Client: My target is YjcF, a putative bacterial N-acetyltransferase. Where does my 94-residue minibinder sit on it?

The target sequence: MKPMLDVQVVRTEEQLAHCLSVRRKVFVEEQGVPEQLETDELDNLSSGARHVLAVHGDQPVGTGRWKRYAADAAKLQRIAVLPDWRGHGFGLAILHALEASALAEGCDRAILDAQVHARRFYEQAGYAAESEDIFDDAGIPHIRMEKRLIG

The starting binder: SSVEAELEAKLAKLEPENAEVARLFVESAFESNKRRGLSPEEARERSAGPLKAIVDTFADDPSGYGYTEEEVEVLKEAADLIVNRIVELVRQAQ

The two are predicted to dock like this:
Amino acid sequence: MKPMLDVQVVRTEEQLAHCLSVRRKVFVEEQGVPEQLETDELDNLSSGARHVLAVHGDQPVGTGRWKRYAADAAKLQRIAVLPDWRGHGFGLAILHALEASALAEGCDRAILDAQVHARRFYEQAGYAAESEDIFDDAGIPHIRMEKRLIG
Amino acid sequence: SSVEAELEAKLAKLEPENAEVARLFVESAFESNKRRGLSPEEARERSAGPLKAIVDTFADDPSGYGYTEEEVEVLKEAADLIVNRIVELVRQAQ
Repeated sequence: MKPMLDVQVVRTEEQLAHCLSVRRKVFVEEQGVPEQLETDELDNLSSGARHVLAVHGDQPVGTGRWKRYAADAAKLQRIAVLPDWRGHGFGLAILHALEASALAEGCDRAILDAQVHARRFYEQAGYAAESEDIFDDAGIPHIRMEKRLIG
Repeated sequence: SSVEAELEAKLAKLEPENAEVARLFVESAFESNKRRGLSPEEARERSAGPLKAIVDTFADDPSGYGYTEEEVEVLKEAADLIVNRIVELVRQAQ
């Protein structure tokens, strides 16, 4: 039986505040990302970025965002699920909501910089690495991956 | 070193790709801690949390991340060695 999860496209300051709260818990507190590097100008409802908020029983449990990377491409970023809610398919649900949002706004493909330990997760979701170049971001190794959203 | 040798013995129990993920984590964590000027004690504190989060993620869905249940148990056993290796590298860089 799949868990009851609602992934909402963010439209309000309250929803955005919940996204930022989840990100702070996961990236700053758990992963040690410096606080001043975790937020940026895309964390504004008037920016070109789009955010999603995952809610289970009215409780915020996860988030993600995307920004336009090229005319036909979205870059997915900041995908996070709170520790107590992992292992329930919520990460995949957030990923699909971001992809659907990007597709609805004319993107044919999605790009992301995956933490290397999550590479197989993204491969199973249809992403592939075009280069085997590994790079560090905030002390965690990453690899660029892409997926076609149509076809 | 003794820590490095013991860690590699544990990693040899993993599929090669999974062992390499662990080595990359060590390398990235060391370089980040060194770049930030952290003491060995600070490096331990900052490395343990992210590693636990990763291992817990694998434990919750091993096949979803390309691990067997046996490999997850190996990583749980190796967790202290991974952190100790990062700390060792930070100490050696001082």

Consultant: It covers a helix carrying the target's Val116, His117, Ala118 and Phe121, plus the strand residues Asp136 and Pro141. The binder presents its second and third helices and the following loop. Every structure and outcome here is computed, not measured.

Client: What does p.Gly66Trp do in that binder loop?

Consultant: It is predicted to be very harmful. Gly66 lightly touches the target's Arg120, while the tryptophan mutant has no reliable bound position. The loop may need glycine's small size or unusual backbone freedom.

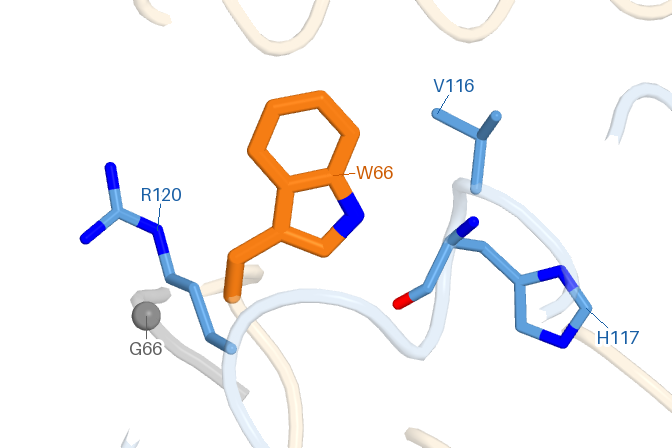
The binder's p.Gly66Trp, with the old residue gray, the new one orange, and target Val116, His117 and Arg120 blue. Dashes in these pictures mark polar contacts in a single prediction; the text follows the consensus of the predictions, so the two can differ.

Client: And p.Ala29Leu, in the binder's second helix?

Consultant: Predicted binding is much weaker. Ala29 just grazes the target's Gly139, and with leucine the binder cannot be placed convincingly. There is probably room for little more than a methyl group.

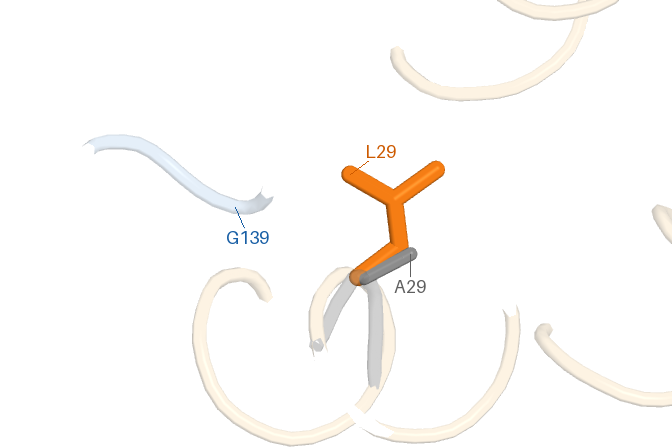
The p.Ala29Leu mutant laid onto the earlier design's pose, beside target Gly139.

Client: What about p.Ala29Tyr at the same spot?

Consultant: The modelled interface deteriorates sharply. Again, the light touch on target Gly139 gives way to an uncertain complex. Aliphatic and aromatic replacements fare alike, which points to size.

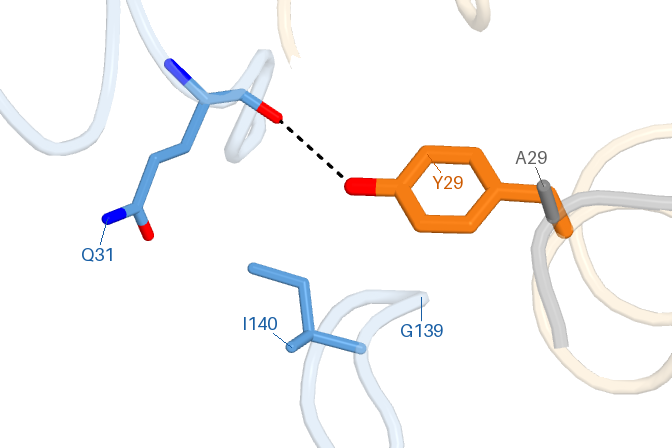
The p.Ala29Tyr swap with target Gln31, Gly139 and Ile140.

Client: How does p.Arg46Tyr fare, in the binder's third helix?

Consultant: It is predicted to be harmless, but no gain, so the start remains the running best. Arginine has no lasting target contact, and tyrosine only brushes target Gly32. Binder Asp60 also meets target Arg86, without evident benefit.

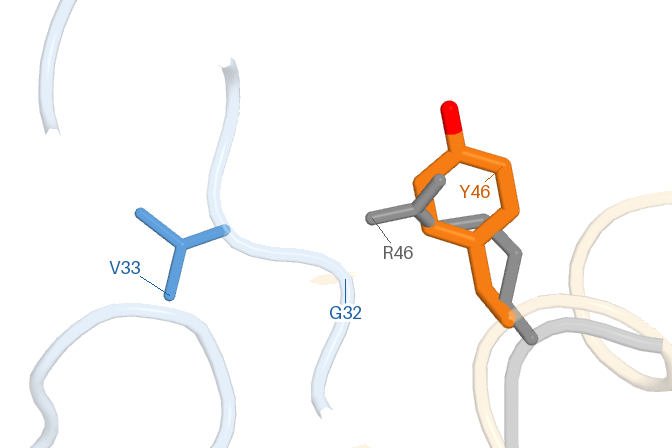
The p.Arg46Tyr swap with target Gly32 and Val33.

Client: Back in the second helix, what of p.Val21Phe?

Consultant: Predicted binding is far weaker. The binder's Val21 nestles against target Val116 and His117, whereas phenylalanine leaves no dependable binding arrangement. The ring likely overfills a space that suits valine.

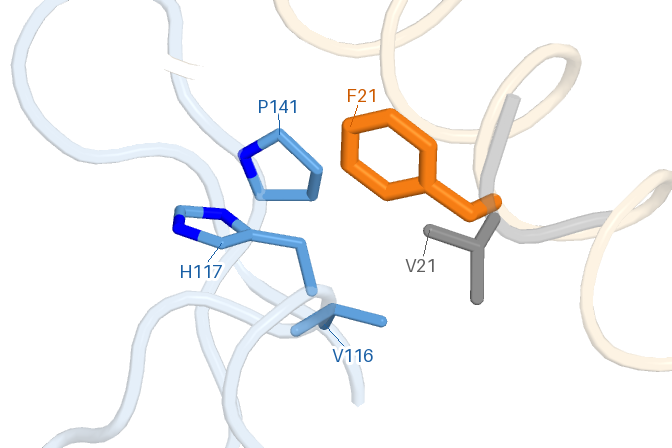
The p.Val21Phe swap with target Val116, His117 and Pro141.

Client: And p.Leu24Lys, one turn along?

Consultant: That swap is predicted to be harmful. Both side chains rest on the target's Pro141, so the contacts alone don't explain it. A charge beside that nonpolar ring may be costly.

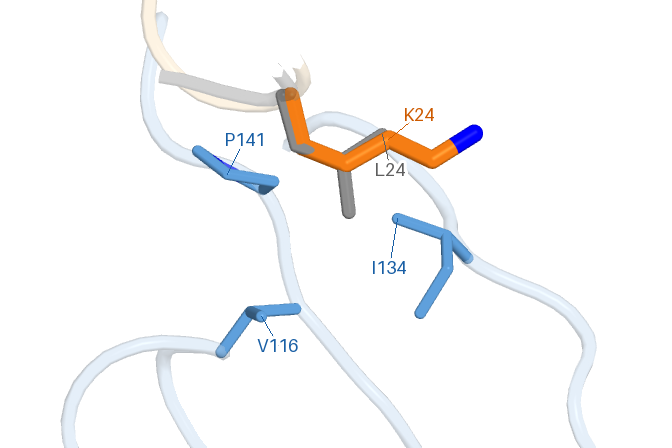
The p.Leu24Lys swap with target Val116, Ile134 and Pro141.

Client: What happens with p.Ser28Thr, another turn along?

Consultant: The modelled interface improves, and this mutant becomes the running best. Serine lies against target Pro141 alone, while threonine also reaches Asp136, Gly139 and Ile140. Its extra methyl group seems to fill a small hollow. Elsewhere, binder Leu24 gains contact with target Val116, and binder Asp60 with target Arg86.

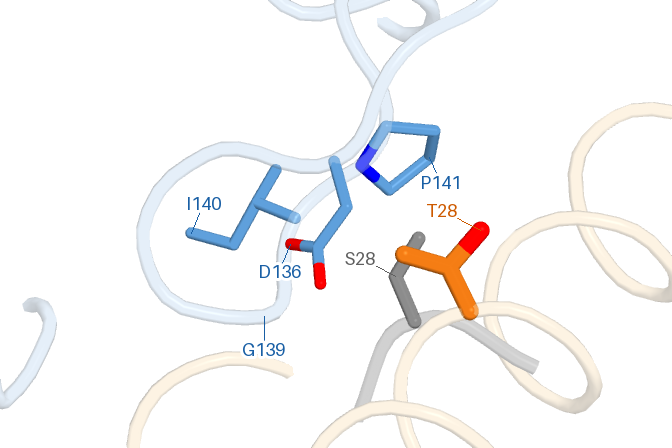
The p.Ser28Thr swap with target Asp136, Gly139, Ile140 and Pro141.

Client: With Thr28 in the binder, what does p.Leu24Tyr do?

Consultant: It is predicted to be strongly harmful. Leucine here touches target Val116, Ile134 and Pro141, and tyrosine keeps only the last two. Binder Val21 picks up Val116, but binder Asn18 and the Gly66 backbone both lose hydrogen bonds to target Arg120. The larger ring may nudge the binder out of position.

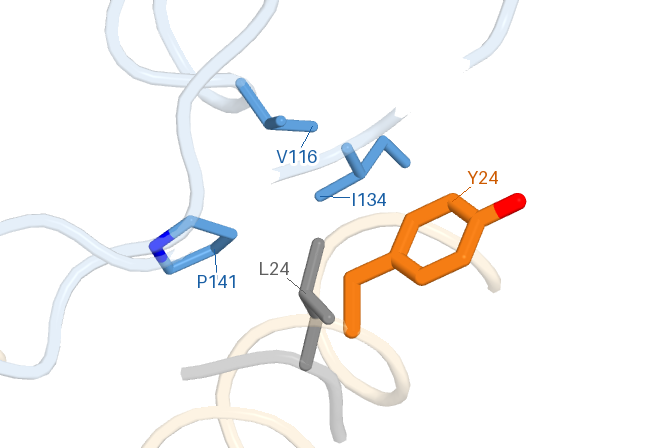
The p.Leu24Tyr swap with target Val116, Ile134 and Pro141.

Client: How about p.Gly49Lys, in the third helix?

Consultant: Predicted binding is stronger, so Lys49 joins the running best. Glycine scarcely reaches target Glu30, whereas lysine hydrogen-bonds to the target's Glu29 backbone and lies against Gly32. Binder Phe25 and Pro50 also settle onto target Ile140. Lysine's reach probably helps, and replacing glycine may steady the helix.

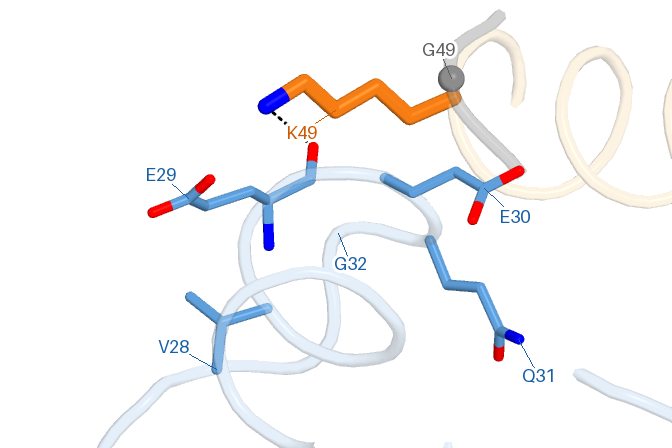
The p.Gly49Lys swap with target Glu29, Glu30, Gln31 and Gly32.

Client: What does p.Thr28Trp do in the second helix?

Consultant: The modelled interface deteriorates badly. Tryptophan keeps target Asp136 and Pro141 and adds Ile134 and Phe135, but gives up Ile140, as do binder Phe25 and Pro50. A new contact between binder Asp61 and target Gly87 doesn't compensate. The bulky ring plausibly props the binder away from Ile140.

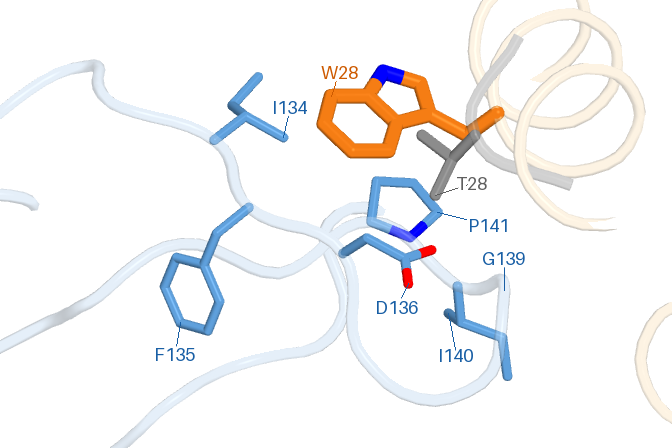
The p.Thr28Trp swap with target Ile134, Phe135, Asp136, Ile140 and Pro141.

Client: And p.Phe58Lys, in the third helix?

Consultant: Predicted binding is essentially unchanged, and the swap isn't kept. Phenylalanine leans on target His117; lysine does too, adding hydrogen bonds to its backbone and side chain. Binder Ser32, Asp60 and Asp61 gain interactions with target Asp136, Arg86 and Gly87 respectively, while binder Phe25 leaves target Ile140. The new polar bonds may only repay the cost of shedding water.

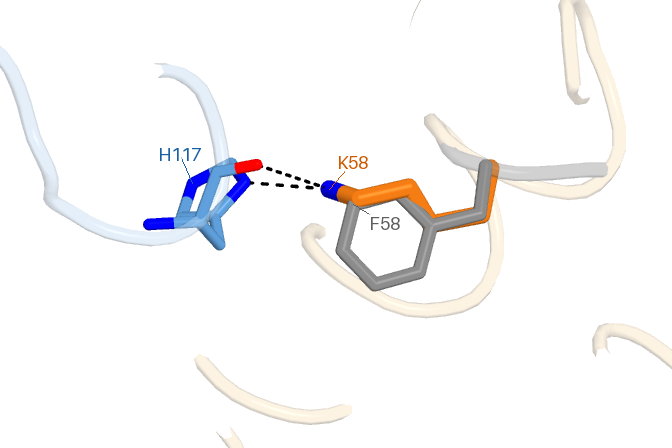
The p.Phe58Lys swap with target His117.

Client: What about p.Phe58Leu together with p.Asp60Lys, in that same helix?

Consultant: The pair is predicted to be helpful, and both enter the running best. Leu58 only skims target His117, where phenylalanine sat closely. Lys60 keeps aspartate's contact with target Arg86 and adds a hydrogen bond to the target's Pro83 backbone. Binder Thr57 now hydrogen-bonds to Arg86, although binder Leu24 loses target Val116 and binder Phe25 loses target Ile140. The new bonds may outweigh those losses, but neither swap can be credited alone.

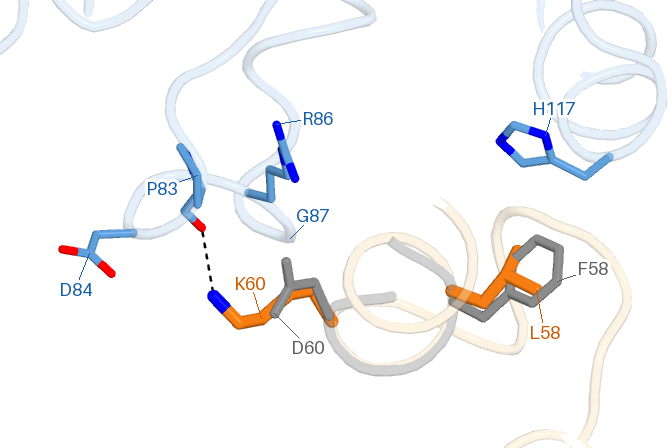
The p.Asp60Lys and p.Phe58Leu swaps with target Pro83, Asp84, Arg86, Gly87 and His117.

Client: How do p.Asn18His and p.Asn33Ala fare together, in the second helix?

Consultant: They are predicted to be harmless, and the running best stays as it is. Histidine loses Asn18's hydrogen bond to target Arg120, while binder position 33 makes no stable target contact either way. Binder Phe25 regains target Ile140, perhaps offsetting the loss.

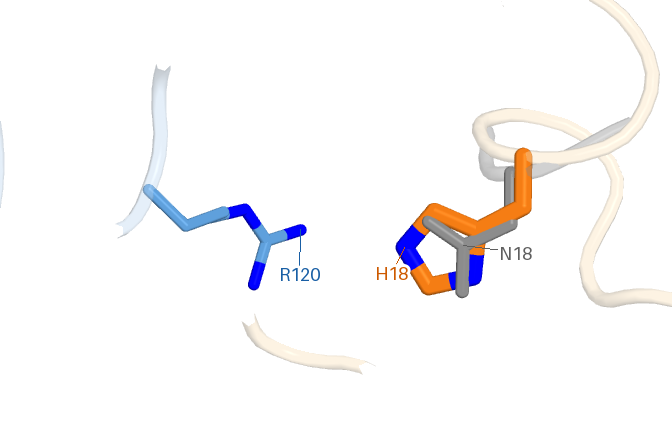
The p.Asn18His swap with target Arg120.

Client: And p.Val21Ser with p.Thr28Gln, also in that helix?

Consultant: Here predicted binding is much weaker. Serine retains only a faint touch on target Val116, where valine engages both Val116 and His117. Glutamine keeps target Pro141 but loses threonine's contacts with Asp136, Gly139 and Ile140. Both positions lose their close fit, so the blame can't be assigned to just one.

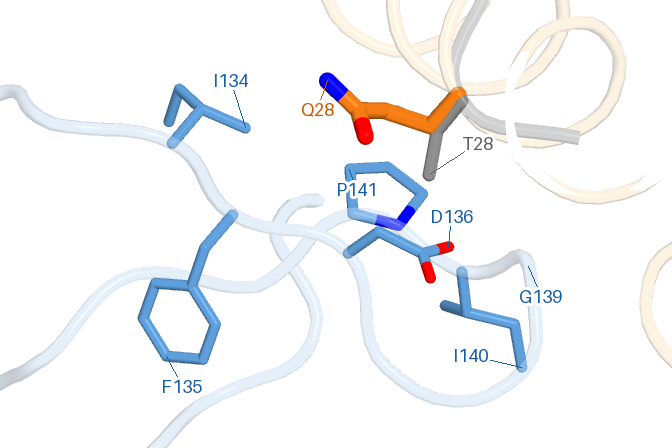
The p.Thr28Gln swap with target Asp136, Gly139, Ile140 and Pro141.

Client: What does p.Leu24Tyr do on the present running best?

Consultant: The modelled interface holds about level, and leucine stays. Both side chains contact target Ile134 and Pro141. Leucine now has no contact with target Val116 to lose, which may be why the same swap costs so much more in the earlier background.

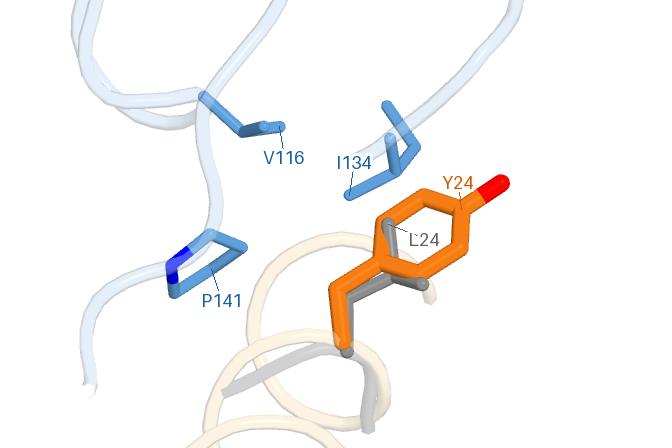
The p.Leu24Tyr swap in this background, with target Val116, Ile134 and Pro141.

Client: Which design comes out best overall?

Consultant: The mutant carrying p.Ser28Thr, p.Gly49Lys, p.Phe58Leu and p.Asp60Lys. Its predicted binding is much stronger than the start's, and its interface is modelled with confidence.

Its sequence: SSVEAELEAKLAKLEPENAEVARLFVETAFESNKRRGLSPEEARERSAKPLKAIVDTLAKDPSGYGYTEEEVEVLKEAADLIVNRIVELVRQAQ

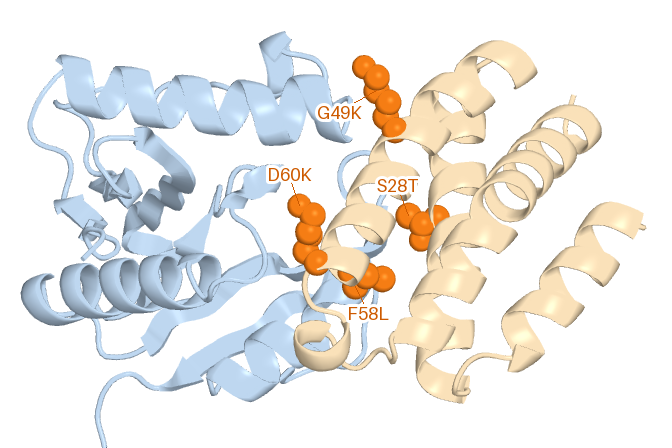
The whole final complex, with the target pale blue, the binder pale orange, and side chains that differ from the start as orange spheres.

Client: So what does this target want from a binder?

Consultant: The predictions favor compact side chains along the binder's second helix: Val21 against target Val116 and His117, Leu24 against target Ile134 and Pro141, and Thr28 among target Asp136, Gly139, Ile140 and Pro141. Polar partners flank them. Binder Glu17 and Arg35 form salt bridges with target Arg120 and Asp136 respectively, and binder Asn18 and Gly66 hydrogen-bond to Arg120, though Asn18 seems replaceable.

On the third helix, they favor long, polar side chains reaching outward: Lys49 toward target Gly32, and Lys60, in company with Leu58, toward the target's Pro83 backbone. Binder Pro50 and Ile54 supply nonpolar contact with target Ile140 and His117, and the binder loop's Tyr65 covers target Ala118 and Phe121.

They disfavor bulk at binder positions 21, 28, 29 and 66, lysine at 24, and serine at 21 paired with glutamine at 28. Tyrosine at 24 is tolerated in only one of two backgrounds, so judge each swap in the design that will carry it.